# Tuning a minibinder for a NifU domain protein

The target is a NIF system FeS cluster assembly NifU C-terminal domain-containing protein from unclassified Enterobacteriaceae.

Target sequence: MLKLTIKAEKYLYYLLSFRKTKQIRIKILNDQNNSLKGNVYFCDKKKIKDTDLEIKFKNFSIFIEKNNSKLLHTATIDLISDNLNKKLVFTITQNNINKNNRDLISLKEKINLFLKEKINPNLLNHGGYVIVKKITQDYLVMLEFYGGCKGCSMINNTFKNWIEKELLSNFAELKGVFDITKHDINKFSFY

Starting binder: SRRAAYRRIVELGFEALDQLADENGESPLLSISFVQLYDELVAADDDDDDGDAVSPAEARRRMLRLFRRFLGGDPALAARAEELFRELLRRQ

Structure prediction before any mutation:
């Protein structure tokens, strides 16, 4: 859960005293450089989303965008001051970032093993196989199909829906499954 | 008192920023600088030497400089913030 140091909590309450009709909301951006930037801002109650997570403190609440709630679970906001110069600093433990990446790598390996044992035997009878190409940080699985039977009836929508059902049933953390295979027509593709 | 004037100036600065954001369909960023201005004004007022105290007129000018500092990349936006702040001051 998001934590505030005593100094940060007092300072945020002090800031809010100038803005009594506002709420505090946090949005974390994860850009292409893998930098985590936090925007703490005042907003009207009407700007609070129904899906926001509310974290209650002694004298106020902080609202967190749902997409960022997992990243903020071990985040700390501290106040750094030097005389009259004050700055709110977000600290997110590197273990959470590394753990999340490590968990995704481990999950990818587990799913690839499941595909090898439970799904691919059926595809191998038709000269094909499927692997997990990528799992997104939103727990979306990207499948890629290989082999000479990519146009055959084995890889129709019914079979893909079955694969999705099997993955979602066996891996509760998954949110969706997508086929990202490129389907180019060439002389090596059979129909 | 001077402190009440300082606090009101900063509150009106926030109100001007809020009205500007409404006009543009945005939410303003956390404006620590406005509150830091208040802290600086209060610190100068707390000095035993009243000659260091900042007049409310100078405090208003400092607020206007903060608008230019943070909005100066869009001169029309900075001018609008100034206009809103001056109008709010007149209503006092």
């Amino acid at each position: 859960m998001l934590k505030l140091t005593i100094k940060a909590e007092k300072y945020l309450y002090y800031l809010l005293s100038f803005r009594k009709t506002k709420q505090i909301r946090i949005k974390i951006l994860n850009d292409q450089n893998n930098s985590l930037k936090g925007n703490v801002y005042f907003c009207d109650k009407k700007k609070i989303k129904d899906t926001d997570l509310e974290i209650k403190f002694k004298n106020f609440s902080i609202f967190i965008e749902k997409n960022n709630s997992k990243l903020l679970h071990t985040a700390t906001i501290d106040l750094i001051s030097d005389n009259l110069n004050k700055k709110l600093v977000f600290t997110i433990t590197q273990n959470n970032i590394n753990k999340n990446n490590r968990d995704l790598i481990s999950l990818k390996e587990k799913i690839n093993l499941f595909l090898k044992e439970k799904i691919n035997p059926n595809l191998l009878n038709h000269g094909g196989y499927v692997i997990v190409k990528k799992i997104t940080q939103d727990y979306l699985v990207m499948l890629e199909f290989y082999g000479g039977c990519k146009g055959c009836s084995m890889i129709n929508n019914t079979f893909k829906n079955w694969i999705e059902k099997e993955l979602l049933s066996n891996f509760a953390e998954l949110k969706g499954v997508f086929d990202i295979t490129k389907h180019d027509i060439n002389k090596f593709s059979f129909y | 008192s001077r402190r009440a004037a300082y606090r009101r100036i900063v509150e009106l600065g926030f109100e001007a920023l809020d009205q500007l954001a409404d006009e543009n369909g945005e939410s303003p960023l956390l404006s620590i600088s406005f509150v830091q201005l208040y802290d600086e004004l209060v610190a100068a007022d707390d000095d035993d030497d009243d000659g260091d105290a900042v007049s409310p007129a100078e405090a208003r000018r400092r607020m206007l400089r903060l608008f230019r500092r943070f909005l100066g990349g869009d001169p029309a936006l900075a001018a609008r913030a100034e206009e809103l702040f001056r109008e709010l001051l007149r209503r006092q």

All structures and binding outcomes here are computed, not measured.

## Trial 1

Predicted affinity with leucine in place of the binder's Ile32: reduced. Isoleucine, in the second helix, packs against target Tyr11 and Leu88, while the variant has no reliable pose. Both side chains are greasy and equal in size, so the position of the branch probably matters.

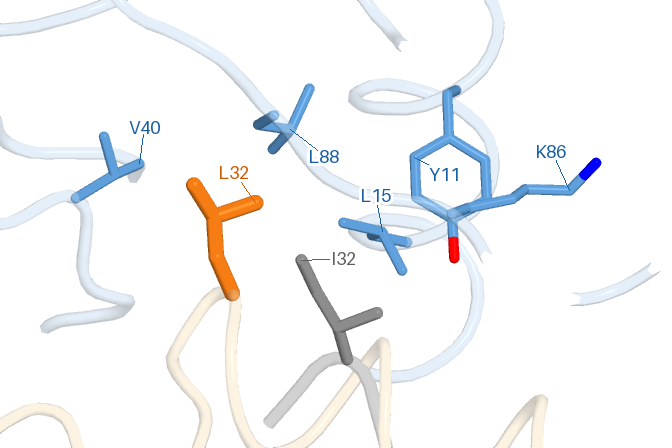
Leucine in place of Ile32 near target Tyr11 and Leu88, with the old side chain gray, the new one orange and target residues blue. In every panel, a dashed line is a polar contact in that particular model; the description keeps to bonds found in a majority of the models.

## Trial 2

Here the binder carries alanine in place of Leu30, and is predicted to fall far behind its parent, the best design so far. This second-helix leucine rests on target Leu15, Val40 and Phe42. Alanine is likely too short to cover that hydrophobic patch, and no convincing complex emerges.

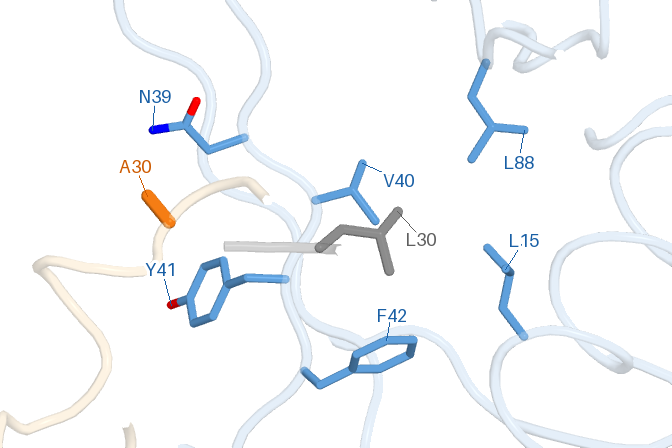
Alanine in place of Leu30, near target Leu15, Val40 and Phe42.

## Trial 3

With isoleucine in place of Pro28, the binder is expected to outbind its parent. Proline, early in the second helix, only grazes the target. In a shifted pose, isoleucine packs against target Leu15, Val40, Phe42 and Leu88, taking over some contacts from binder Leu30. It also forms a backbone hydrogen bond with Val40, perhaps helped by the amide hydrogen that proline lacks. This design becomes the parent.

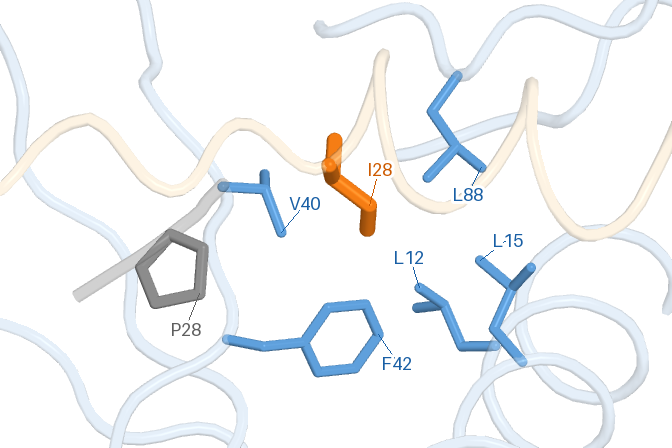
Isoleucine in place of Pro28, among target Leu15, Val40, Phe42 and Leu88.

## Trial 4

Predicted affinity with methionine in place of Glu26 and serine in place of Val35: lower. In the loop, a salt bridge to target Arg19 gives way to packing on it and a backbone hydrogen bond with target Phe42. In the second helix, valine's packing on target Tyr14, Leu15 and Phe18 is traded for a hydrogen bond to Tyr11. Either exchange could be responsible.

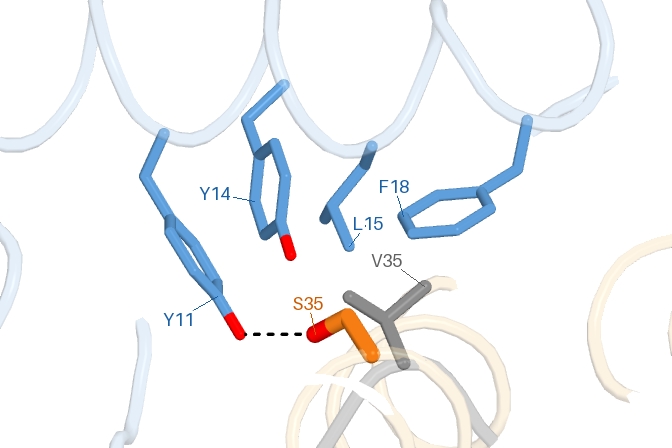
Serine in place of Val35, near target Tyr11, Tyr14, Leu15 and Phe18.

## Trial 5

This binder carries proline in place of Gln36 and histidine in place of Tyr38, and is predicted to bind far less well than the parent. The pose is different: position 36 loses its hydrogen bond to the backbone of target Leu84, and position 38 leaves target Phe18 for Tyr11 and Lys86. Proline may distort the second helix, though the swaps are not separated here.

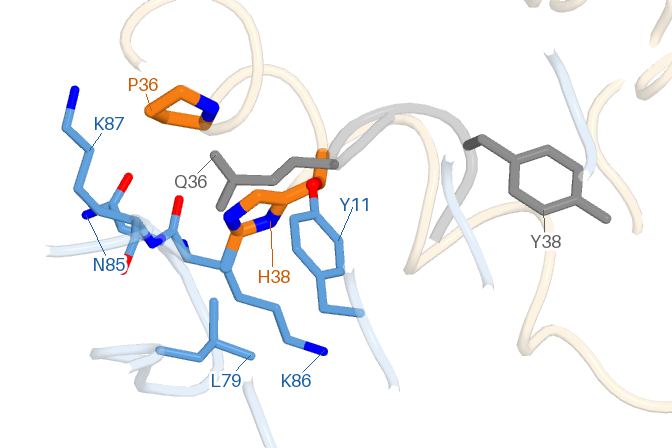
Proline in place of Gln36 and histidine in place of Tyr38, with target Tyr11, Asn85 and Lys86.

## Trial 6

As long as asparagine stands in place of Ile28, the binder is expected to trail the parent. The pose shifts, and asparagine only brushes target Arg19, Tyr41 and Phe42. A polar amide seems a poor substitute on the oily patch that isoleucine covers.

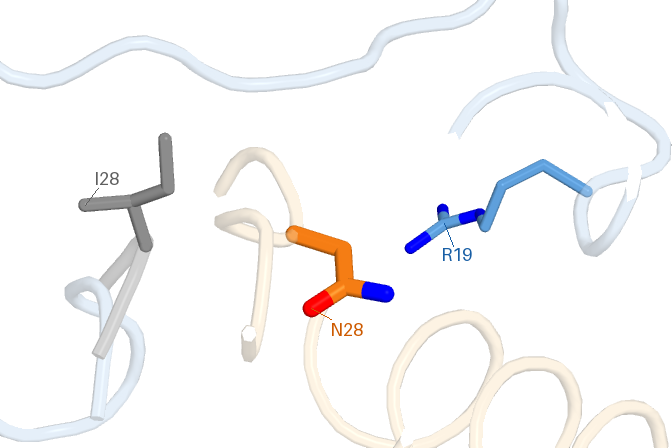
Asparagine in place of Ile28, near target Arg19.

## Trial 7

Predicted affinity with glutamate in place of Asp22: sharply reduced. This loop aspartate makes only glancing contact with target Lys47, and the swap keeps its charge, yet the variant finds no dependable pose. The contacts do not explain the drop.

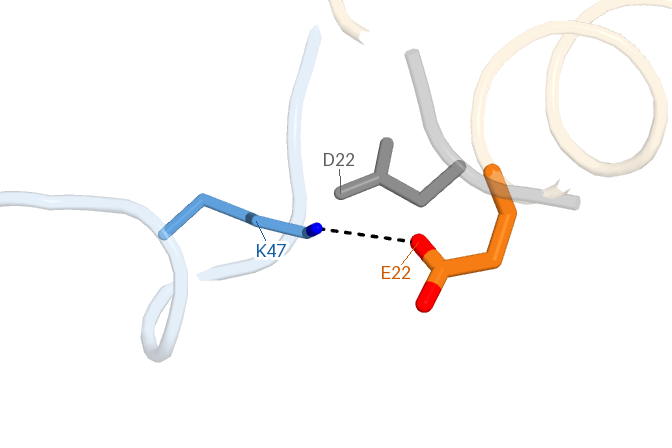
Glutamate in place of Asp22, near target Lys47.

## Trial 8

Here the binder carries tryptophan in place of Gln36, and falls well short of the parent in predicted binding. Glutamine's hydrogen bond to the backbone of target Leu84 disappears, the pose shifts, and tryptophan hardly meets that residue. A slim polar side chain appears to suit this spot better than a bulky ring.

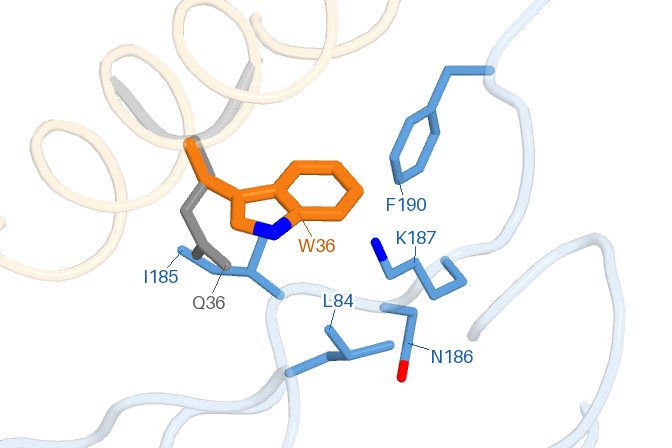
Tryptophan in place of Gln36, with target Leu84, Ile185 and Phe190.

## Trial 9

With tyrosine in place of Ile28, the binder is expected to underperform the parent. The pose moves, and tyrosine makes no lasting contact with the target. Taken with proline and asparagine, this suggests that the patch around target Val40 and Phe42 prefers a branched, aliphatic side chain.

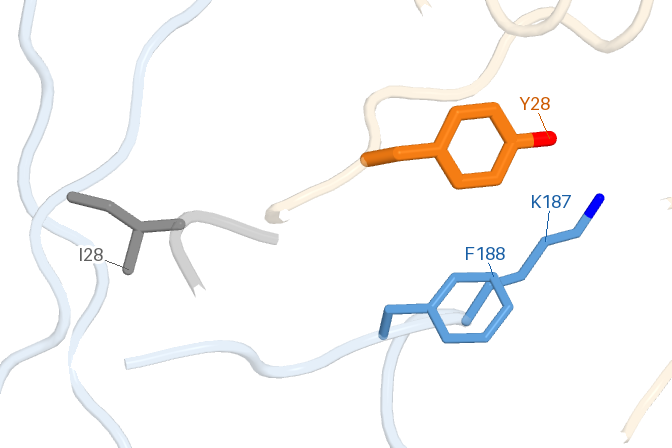
Tyrosine in place of Ile28, with target Lys187 and Phe188.

## Trial 10

Predicted affinity with arginine in place of Phe14: greatly weakened. Phenylalanine, in the first helix, lies against target Phe18 and Arg19, whereas the variant has no trustworthy pose. Arginine plausibly costs twice, removing aromatic packing and bringing a positive charge close to another.

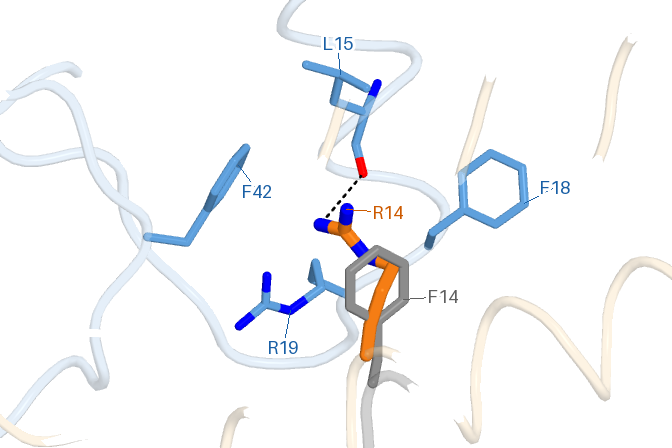
Arginine in place of Phe14, near target Phe18 and Arg19.

## Trial 11

This binder carries asparagine in place of Ser1 and proline in place of Ile32, and is predicted to lag far behind the parent. No credible pose emerges. The terminal serine has no stable target contact, while Ile32 packs on target Tyr11, Leu15 and Leu88. That makes a proline within the helix the likelier cause, though it is not tested alone.

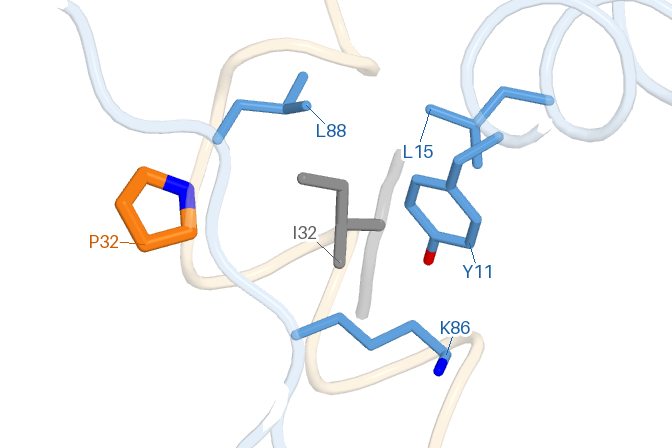
Proline in place of Ile32, near target Tyr11, Leu15 and Leu88.

## Trial 12

As long as tyrosine stands in place of Asp39, binding is expected to be much weaker than the parent's. Both hydrogen-bond from the second helix to target Tyr14, but only aspartate also packs against it. Elsewhere, binder Arg7, Asp18 and Tyr38 lose contacts with target Ser17, Lys22 and Phe18, respectively. The larger ring may unsettle the surrounding fit.

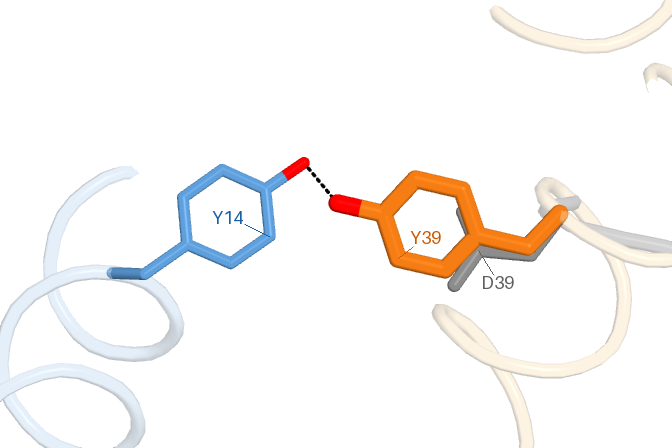
Tyrosine in place of Asp39, beside target Tyr14.

## Trial 13

Predicted affinity with serine in place of Val10 and leucine in place of Glu26: diminished. Serine, in the first helix, still touches target Phe18, but offers less hydrophobic surface. Leucine gives up the salt bridge to target Arg19 and gains no steady contact. Either swap could account for the decline.

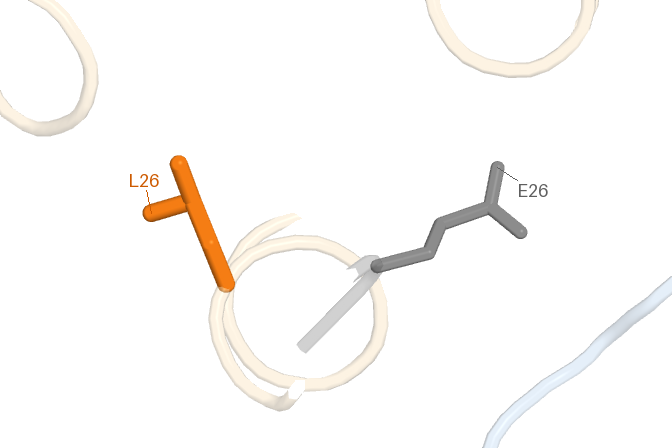
Leucine in place of Glu26, with no target residue close enough to draw.

## Trial 14

Here the binder carries phenylalanine in place of Val35 and histidine in place of Gln36, and is predicted to do far worse than the parent. It has no reliable pose. Phenylalanine may crowd valine's seat among target Tyr14, Leu15 and Phe18, or histidine may miss glutamine's hydrogen bond to target Leu84.

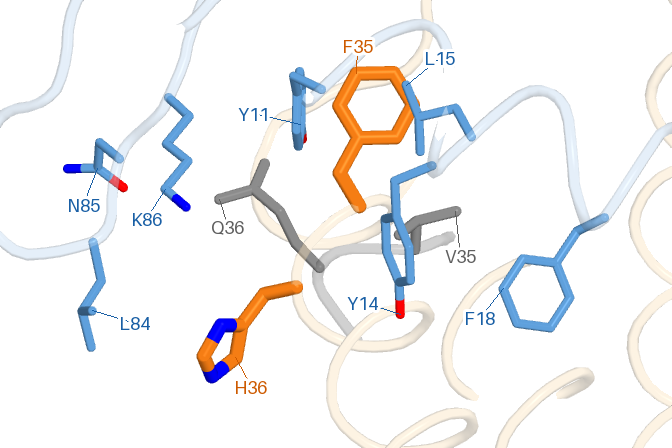
Phenylalanine in place of Val35 and histidine in place of Gln36, near target Tyr14, Leu15, Phe18 and Leu84.

## Trial 15

With histidine in place of Tyr38 and glycine in place of Asp52, the binder is expected to outbind the parent. Histidine keeps tyrosine's packing on target Phe18 and adds a hydrogen bond to target Tyr14. Loop position 52 has no steady target contact either way.

Elsewhere, binder Gly25 gains a backbone hydrogen bond to target Arg19, and Glu26 trades its salt bridge for packing on target Tyr41 and Phe42. Binder Ile28 loses its Leu15 contact and its backbone bond to Val40.

Histidine is a tempting explanation, but neither swap is isolated. Its showing here does cast more suspicion on the proline in trial 5. Both swaps carry forward into the new parent.

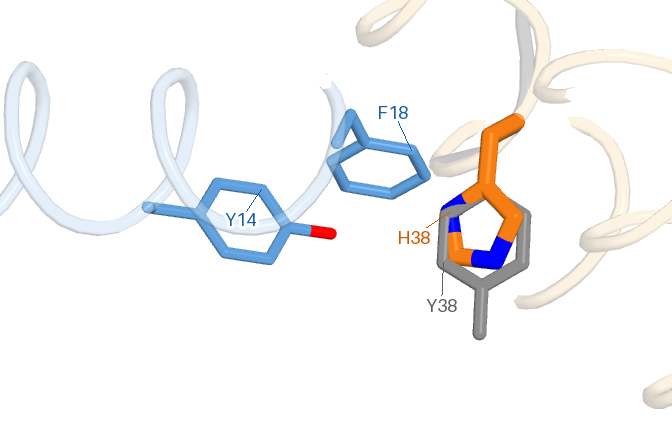
Histidine in place of Tyr38, beside target Tyr14 and Phe18.

## Trial 16

Predicted affinity with tryptophan in place of Gly25: severely compromised. The backbone hydrogen bond to target Arg19 goes, tryptophan finds no steady partner, and neighboring Glu26 comes away from target Tyr41, Phe42 and Lys47. The loop may need glycine's flexibility to lie against the target.

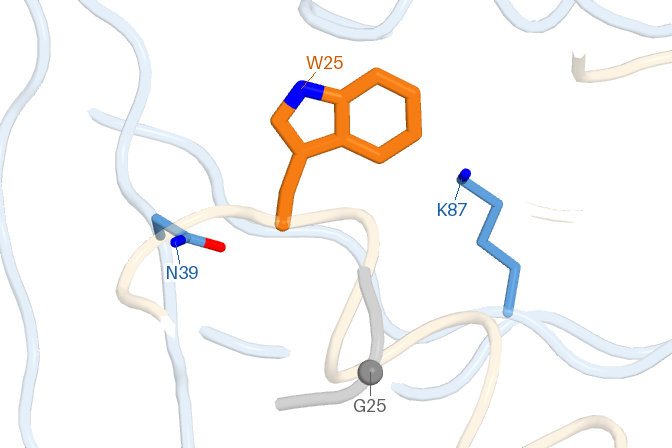
Tryptophan in place of Gly25, with target Asn39 and Lys87.

## Trial 17

This binder carries leucine in place of Arg7 and glutamate in place of Asp18, both in the first helix, and is predicted to bind far more weakly than the parent. The pose shifts. Leucine loses arginine's hydrogen bond to the backbone of target Ser17 and its packing on Phe18. Glutamate keeps the salt bridges to target Arg19 and Lys22 but approaches the like-charged Asp44. Both changes could contribute.

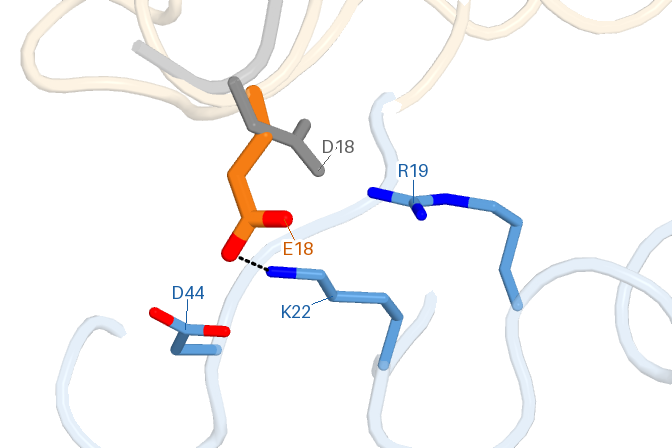
Glutamate in place of Asp18, near target Arg19, Lys22 and Asp44.

## What this target wants

The best design comes from trial 15 and carries Ile28, His38 and Gly52. It has a confidently modelled interface and far better predicted binding than the starting binder.

Final binder: SRRAAYRRIVELGFEALDQLADENGESILLSISFVQLHDELVAADDDDDDGGAVSPAEARRRMLRLFRRFLGGDPALAARAEELFRELLRRQ

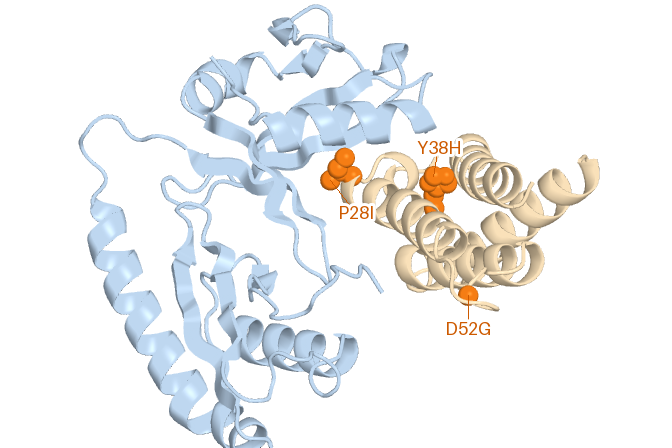
The final complex, with the target pale blue, the binder pale orange and side chains that differ from the start as orange spheres.

The predictions favor well-fitted hydrophobic side chains at the core. Binder Val10, Phe14 and Val35 gather around target Phe18, Ile28 covers target Val40, Phe42 and Leu88, and Ile32 meets target Tyr11. Leu30 matters in the starting design, and Gln36 is preferred in the swaps tried, although neither is among the final model's main contacts.

Around that core, the favored design uses polar partners: binder Arg7 for the backbone of target Ser17, Asp18 for target Arg19 and Lys22, and His38 and Asp39 for target Tyr14. In the loop, Gly25 bonds to target Arg19, while Glu26 lies along the strand at target Phe42 and pairs with Lys47. Some of these preferences rest only on paired swaps.

The predictions argue against large aromatics at binder positions 25, 28, 36 and 39, asparagine at 28, alanine at 30, arginine at 14 and, more tentatively, proline within the second helix. Even conservative swaps at Ile32 and Asp22 lower predicted binding, so shape seems to count as much as chemical type.